# Mutating a nanobody against a GFA family protein

The target is a GFA family protein from Sphingomonadales: MTIARHAHCRCGQLTATCFGAPVRVSACHCRACQRRTGGPFSAQARFPIDKVTIAGAFRVWERVAESGRHAWYRWCGECGGTIAYTNEGLDGLIAIPIGAFADDANDVELHP

The starting nanobody, numbered sequentially along its chain: EVQLVESGGGVVQPGGSLRLSCAASGSISGIYTKAWYRQAPGKQRELVALIPRSGEEYSADSVKGRFTISRVNAKDTVYLQMNSLRPEDTALYYCYMQRYLYTSFEQYWGQGTLVTVSS

Structure prediction before any mutation:
Amino acid sequence: MTIARHAHCRCGQLTATCFGAPVRVSACHCRACQRRTGGPFSAQARFPIDKVTIAGAFRVWERVAESGRHAWYRWCGECGGTIAYTNEGLDGLIAIPIGAFADDANDVELHP
Amino acid sequence: EVQLVESGGGVVQPGGSLRLSCAASGSISGIYTKAWYRQAPGKQRELVALIPRSGEEYSADSVKGRFTISRVNAKDTVYLQMNSLRPEDTALYYCYMQRYLYTSFEQYWGQGTLVTVSS
């Protein structure tokens, strides 16, 4: 049976529900990701976008990487937590920060 | 500009069945996923069932085996067949559609249709 994983922001109003296995789990150690997350790397799971739904209110922040490629971050305006982002060149995929799954029973399976 | 309209809600006895339907008021190209959410009084809105563009349906554990989502390809219509209804299924049910337009992620919500399960 297909596994459902539940992510949410710190305050809980912004949620993402993801069905099935991620296509990719990755970590990025670049300085931009370090500054953005406040940690030594960013960790994210990418899913087919049609297997993810998002509920709640979010703001969008657009970033342009050194490569010139765009990323669009959806984040909670109430608590600051990022719920999801999409990347130019990765059509059809959506990334969920692994930390947003912290309360999900299967979150350890996503650690890079 | 695009509106989702739900129908089929009502009052039903425990063990009964209802079929909800949802149609878009205009043409929506690029729809990737259709779904149903529900919200009971005092609770957060929760996903009930989802059908992606590929057609493989998913449902929440709380309704698995009882609710089935389906679609009709002709008119951007989505259905929720609800069987073996229980009092805890009482909620406002929302139609949801999302599309991937270029690099954006757009969401459409209906106004909701009320389902009440009581004797």

All structures and binding outcomes here are computed predictions, not measurements.

## The CDR loops

Q: Step 1 is Y32H+P52V+Y58R+Y100R. Binder Y32 and P52 rest on target D50, and binder Y100 on target I49 and D91. Binder Y58 touches target T2 and F19 and hydrogen-bonds to K51. How would these mutations change the interaction?

A: They are predicted to weaken it greatly, leaving no reliable pose. Trading two aromatic rings for positive charges may spoil the packing, particularly beside target K51, but no mutation is tested alone.

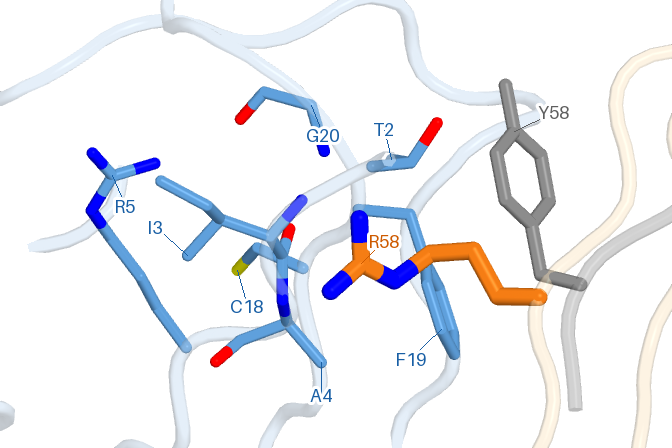
Y58R, overlaid on the earlier pose near target T2, A4 and F19, with the old side chain gray, the new one orange and target residues blue. Dashes in these pictures mark polar contacts in a single prediction; a bond that most other predictions lack is treated as absent in the text.

Q: Step 2 is E56N+Y96M. Binder E56 grazes target T2, and binder Y96 lies against target T53. Which direction does affinity move?

A: Downward, in the prediction. The binder cannot be placed with confidence. Flexible methionine may be a poor substitute for the flat tyrosine ring, though the lost negative charge could also matter.

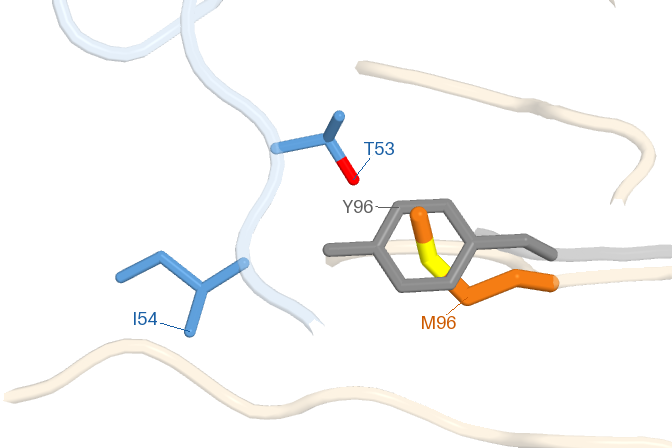
Y96M beside target T53 and I54.

Q: Step 3 is Q98M+T103M+S104T+Q107W, all in CDR3. Binder Q98 hydrogen-bonds to the target backbone at I49 and V52, and binder Q107 does so at I54 while touching target F58. Binder T103 meets target W72, and binder S104 brushes target R74. How is binding affected?

A: Very negatively, by prediction, with no dependable pose. Neither methionine nor tryptophan reproduces glutamine's amide, so lost backbone hydrogen bonds are a plausible cause.

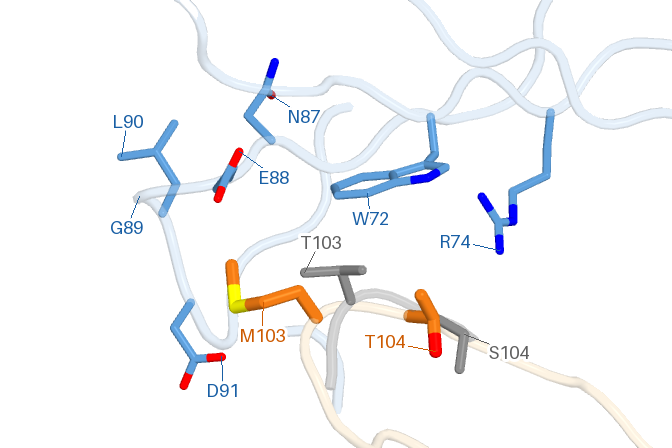
T103M+S104T near target W72, R74 and D91.

Q: Step 4 is Y32F+Q107V, again on the starting sequence. Binder Y32 touches target D50, and binder Q107 contacts target I54 and F58. Is the pair expected to enhance or reduce affinity?

A: It is expected to enhance it, and this becomes the working design. Binder F32 settles on target I49, while binder V107 loses the backbone bond and only skims target I54 and F58. The new hydrophobic contact may outweigh that loss.

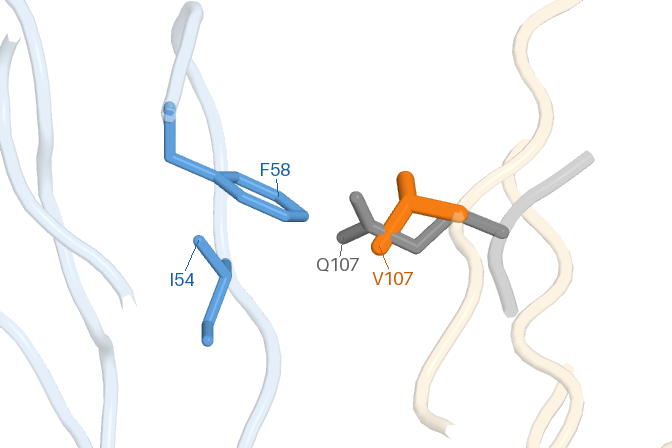
Q107V beside target I54 and F58.

Q: Step 5 is P52I+V107Q. Binder P52, in CDR2, rests on target D50, and binder V107 lightly touches target I54 and F58. How would the pair change the interaction?

A: It would strengthen it greatly, as modelled, and both mutations are kept. The pose shifts. Binder I52 lies against target F19 and K51, while the restored Q107 touches target A55 and hydrogen-bonds to the G56 backbone. Binder T33 moves its hydrogen bond from target D50 to T53, which binder Y37 releases, and binder Q44 bonds to the target C11 backbone. Since glutamine merely returns, isoleucine covering the target's F19 ring is the likelier cause.

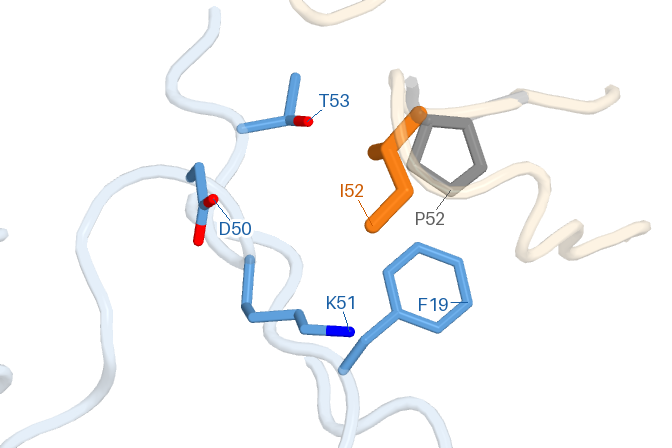
P52I near target F19, D50, K51 and T53, with the old binder overlaid on the new pose.

## Around target F19 and the V52 to A55 strand

Q: Step 6 is Q98T+F105M. Binder Q98 hydrogen-bonds to the target backbone at V52 and I54 and touches T53. Binder F105 sits among target I49, I54, R74 and I94. Which way does affinity move?

A: Predicted affinity moves downward. Binder T98 hardly reaches target T53, and binder M105 keeps only target I54, although binder Y100 gains a bond to the target V52 backbone. Threonine seems too short to bridge to the strand, and methionine may fill the hydrophobic patch less well.

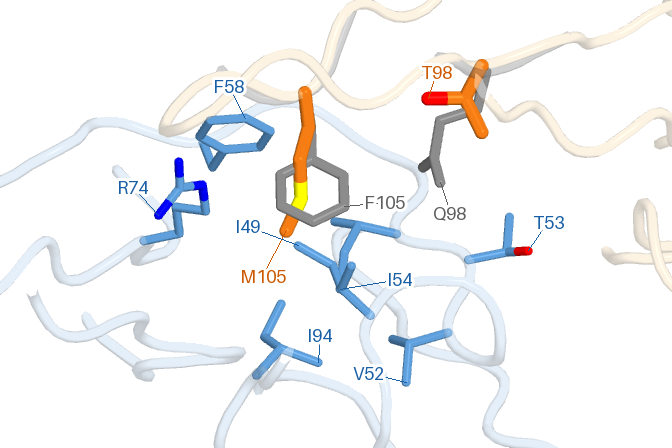
Q98T+F105M among target I49, V52, T53, I54, R74 and I94.

Q: Step 7 is F32L+E56D+Y100L+Q107I. Binder F32 and Y100 touch target D50 and I49, respectively. Binder E56 hydrogen-bonds to target T2, touches F19 and forms a salt bridge with K51. Binder Q107 engages target A55 and G56. How is binding affected?

A: Very negatively, the prediction says. The first three positions keep their partners, but binder I107 exchanges its contacts, including the backbone bond, for target F58. Binder F105 leaves target R74, while binder S54 and Y96 gain target K51 and T53, respectively. These modest changes do not explain so large a drop.

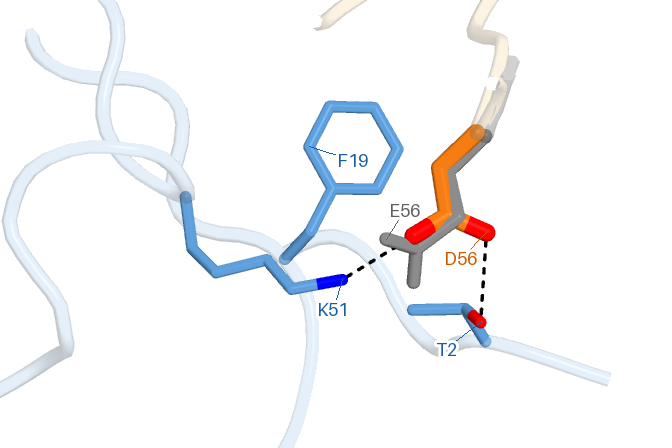
E56D beside target T2, F19 and K51.

Q: Step 8 is F32A+E57I. Binder F32 leans on target D50, and binder E57 grazes target F19. Should we expect enhanced or reduced affinity?

A: Neither is expected, and the working design stands. Binder A32 has no lasting contact, and binder I57 still only grazes target F19. Both positions appear peripheral in this pose.

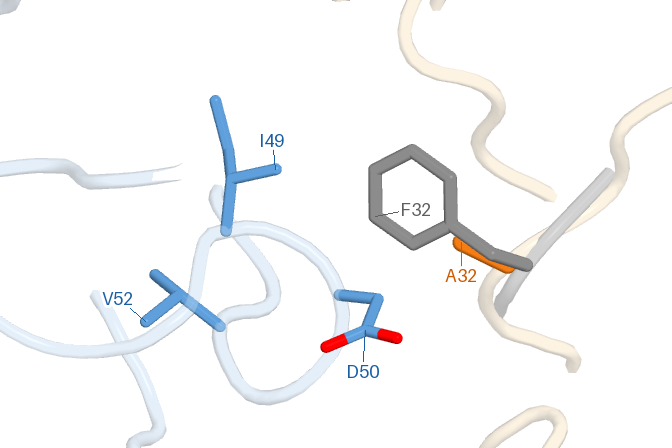
F32A near target I49, D50 and V52.

Q: Step 9 is Y58N+Q107D. Binder Y58 covers target A4, H6 and F19, while binder Q107 touches target A55 and bonds to the G56 backbone. How would the pair change the interaction?

A: It is predicted to weaken it severely, and no trustworthy pose emerges. Asparagine probably cannot cover the ring's broad footprint, and aspartate is shorter than glutamine and lacks its hydrogen-bond donor.

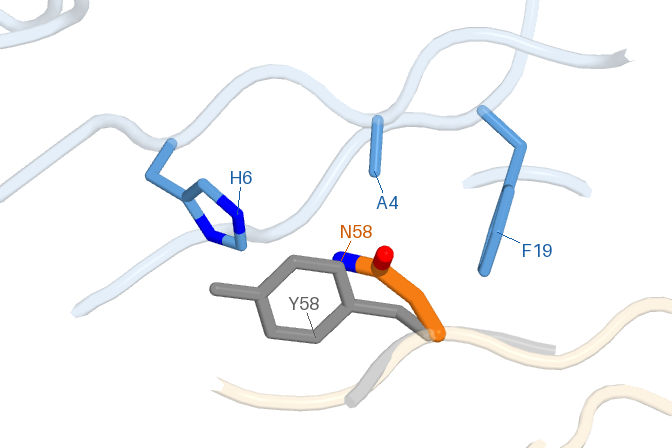
Y58N, overlaid on the earlier pose beside target A4, H6 and F19.

Q: Step 10 is L50K+I52H+Y96W+T103Y. Binder L50 and I52 together cover target T17, F19, K51 and T53. Binder Y96 bonds to the target I54 backbone and touches A55. Binder T103 touches target W72 and bonds through its own backbone to target R74. Where does affinity go?

A: Far downward, as computed, with the pose unresolved. Polar groups around target F19 and extra bulk in CDR3 could each disrupt a close fit.

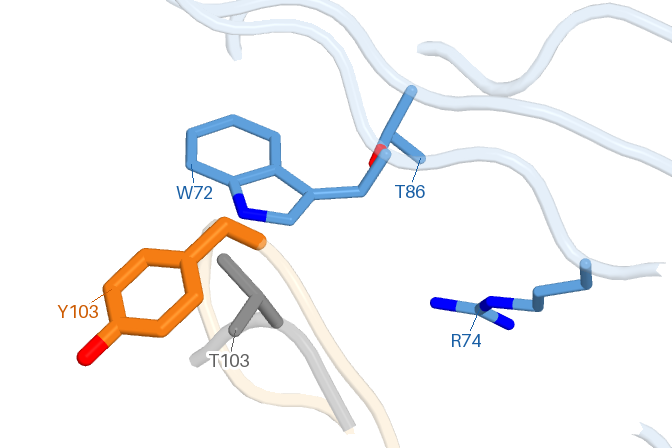
T103Y near target W72, R74 and T86.

Q: Step 11 is E56D+E57T+Q98R+Q107E. Binder E56 pairs with target K51, binder E57 brushes target F19, and both glutamines hydrogen-bond to the target backbone. How is binding affected?

A: Very negatively, in the model, and the binder finds no convincing placement. Glutamine can both donate and accept hydrogen bonds, whereas arginine only donates and glutamate only accepts, which may suit exposed backbone poorly.

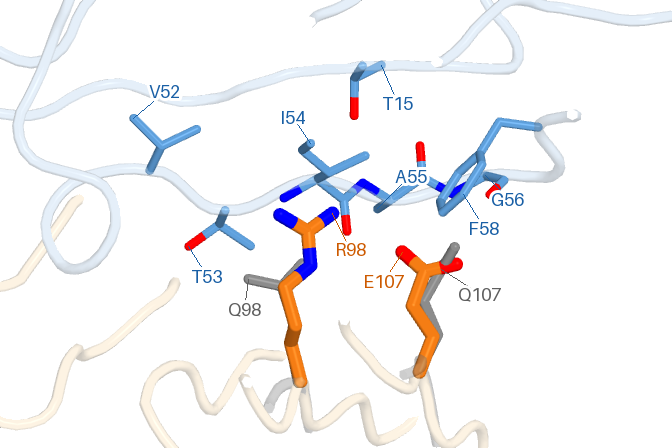
Q98R+Q107E, overlaid on the earlier pose along target V52 to G56.

## CDR3 and the surface around target I49 and I54

Q: Step 12 is F32L+F105L. Binder F32 touches target D50, and binder F105 contacts target I49, I54, R74 and I94. Is this expected to be affinity-enhancing or affinity-reducing?

A: It is expected to be neither, so it is not kept. Binder L32 stays on target D50, binder L105 rests on target I54 and F58, and binder Q107 slips off target A55. A branched hydrophobic side chain can apparently stand in for either ring.

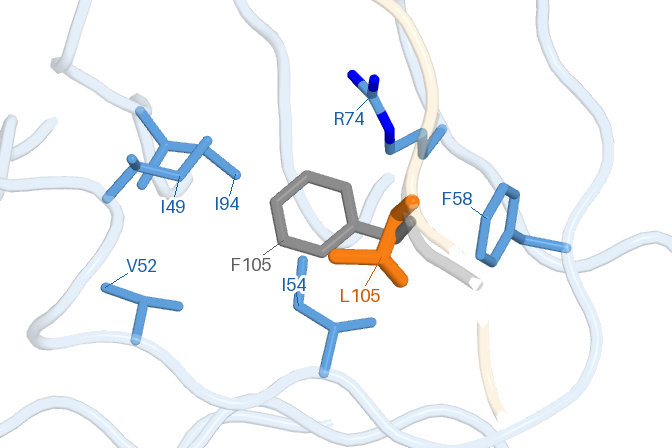
F105L among target I49, I54, F58, R74 and I94.

Q: Step 13 is Q98R+T103G. Binder Q98 bonds to the target backbone at V52 and I54, and binder T103 meets target W72 and R74. How would the pair change the interaction?

A: It would weaken it sharply, by prediction, leaving the pose uncertain. Arginine may not fit against the strand, and glycine may loosen the loop.

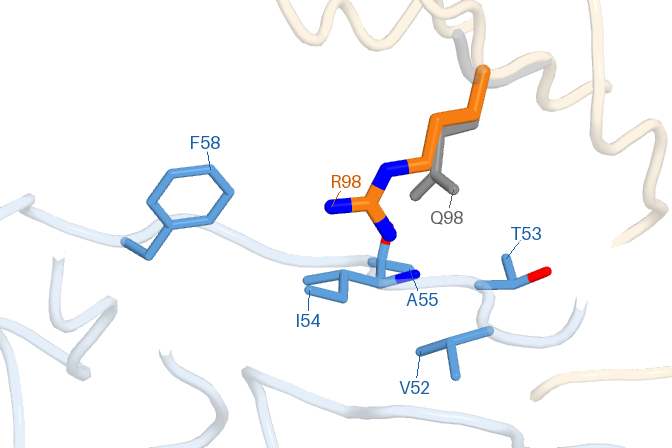
Q98R, overlaid on the earlier pose beside target V52, T53 and I54.

Q: Step 14 is Y96A+F105Y. Binder Y96 contacts target A55 and the I54 backbone, and binder F105 nestles among target I49, I54, R74 and I94. Which direction does affinity move?

A: Steeply downward, as modelled, without a reliable pose. Alanine removes both a ring and a hydrogen-bonding group, while the new tyrosine brings a hydroxyl toward a largely nonpolar patch. Either could be responsible.

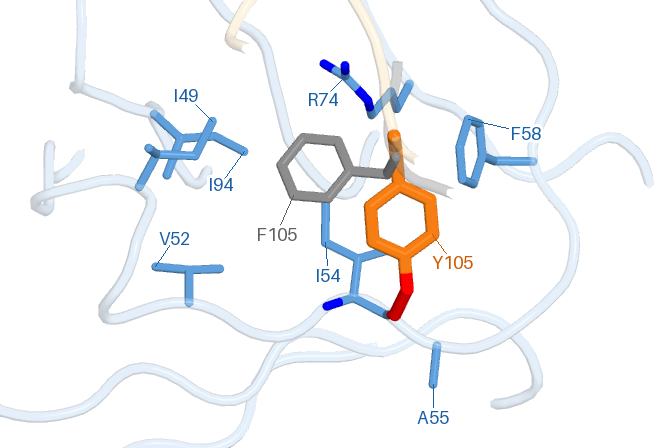
F105Y among target I49, I54, R74 and I94.

Q: Step 15 is E56Y+Q98R. Binder E56 contacts target T2, F19 and K51, and binder Q98 bridges the target backbone at V52 and I54. How is binding affected?

A: Very negatively, according to the prediction, and no clear pose forms. Tyrosine cannot keep the salt bridge. All three variants with Q98R fare badly, which casts suspicion on arginine, although it never appears alone.

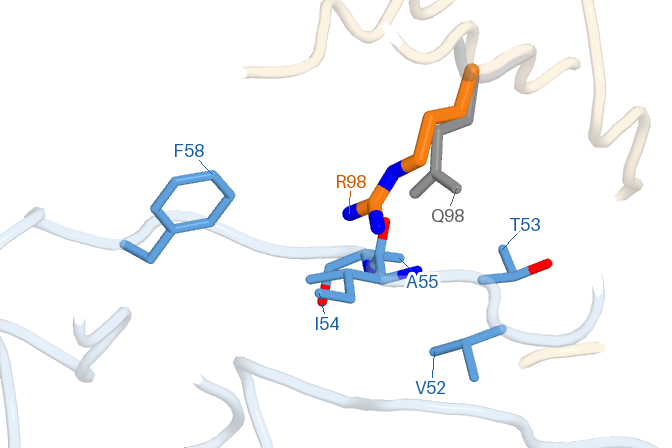
Q98R, overlaid on the earlier pose near target V52, I54 and F58.

Q: Step 16 is Y96L+Y100S. Binder Y96 engages target I54 and A55, and binder Y100 leans on target I49. Is the pair expected to enhance or reduce affinity?

A: It is expected to reduce it greatly. Binder L96 loses the backbone bond and only skims target T53 to A55, while binder S100 scarcely reaches target I49. Both replacements seem too short to maintain the packing.

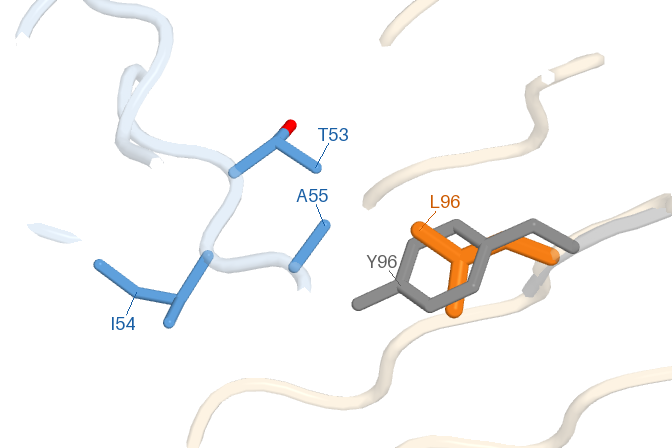
Y96L beside target T53, I54 and A55.

Q: Step 17 is T33S+E57I+Y100L+Y102G. Binder T33 hydrogen-bonds to target T53, binder E57 brushes target F19, and binder Y100 rests on target I49. Binder Y102 makes no consistent contact. How would these mutations change the interaction?

A: They are predicted to strengthen it, and all four are kept. Binder S33 and I57 preserve the old contacts, binder L100 touches target I49 and D50, and binder G102 grazes target I49. Binder T103 gains target I49 and T86, while binder F105 leaves target R74. Leucine and glycine may let CDR3 settle closer around target I49, but no single mutation can be credited.

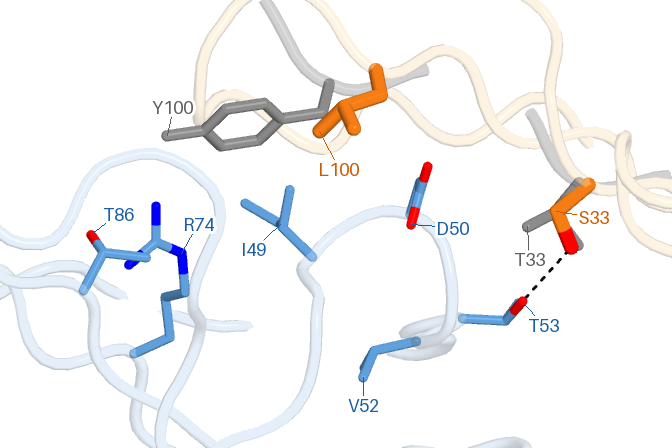
T33S+Y100L near target I49, D50, T53 and T86.

## The whole interface

The best design carries Y32F+T33S+P52I+E57I+Y100L+Y102G, has a confidently modelled interface, and is predicted to bind far better than the start: EVQLVESGGGVVQPGGSLRLSCAASGSISGIFSKAWYRQAPGKQRELVALIIRSGEIYSADSVKGRFTISRVNAKDTVYLQMNSLRPEDTALYYCYMQRLLGTSFEQYWGQGTLVTVSS

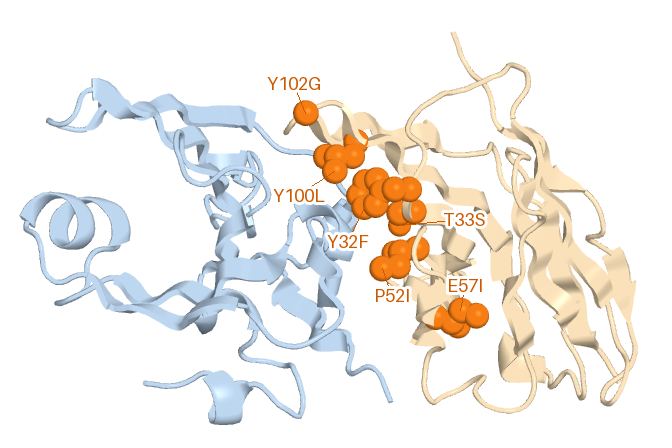
The final complex, with the target pale blue, the binder pale orange and side chains that differ from the start as orange spheres.

The predictions favor neutral hydrogen-bonding side chains along the target backbone from V52 to G56, supplied by binder Y96, Q98 and Q107, although valine at 107 appears in one improved design. A small hydroxyl residue at binder position 33 suits target T53.

They also favor two hydrophobic clusters. Binder L50, I52 and Y58 surround target F19, with binder E56 pairing with target K51 alongside. Binder L100, T103 and F105 gather around target I49, and leucine appears tolerated at 105. Binder positions 32 and 57 accept more variety.

The changes to avoid, inferred from combined mutations, are arginine or threonine at binder position 98, acidic residues at 107, polar substitutions around target F19, serine or arginine at binder position 100, and replacement of binder Y58 or Y96.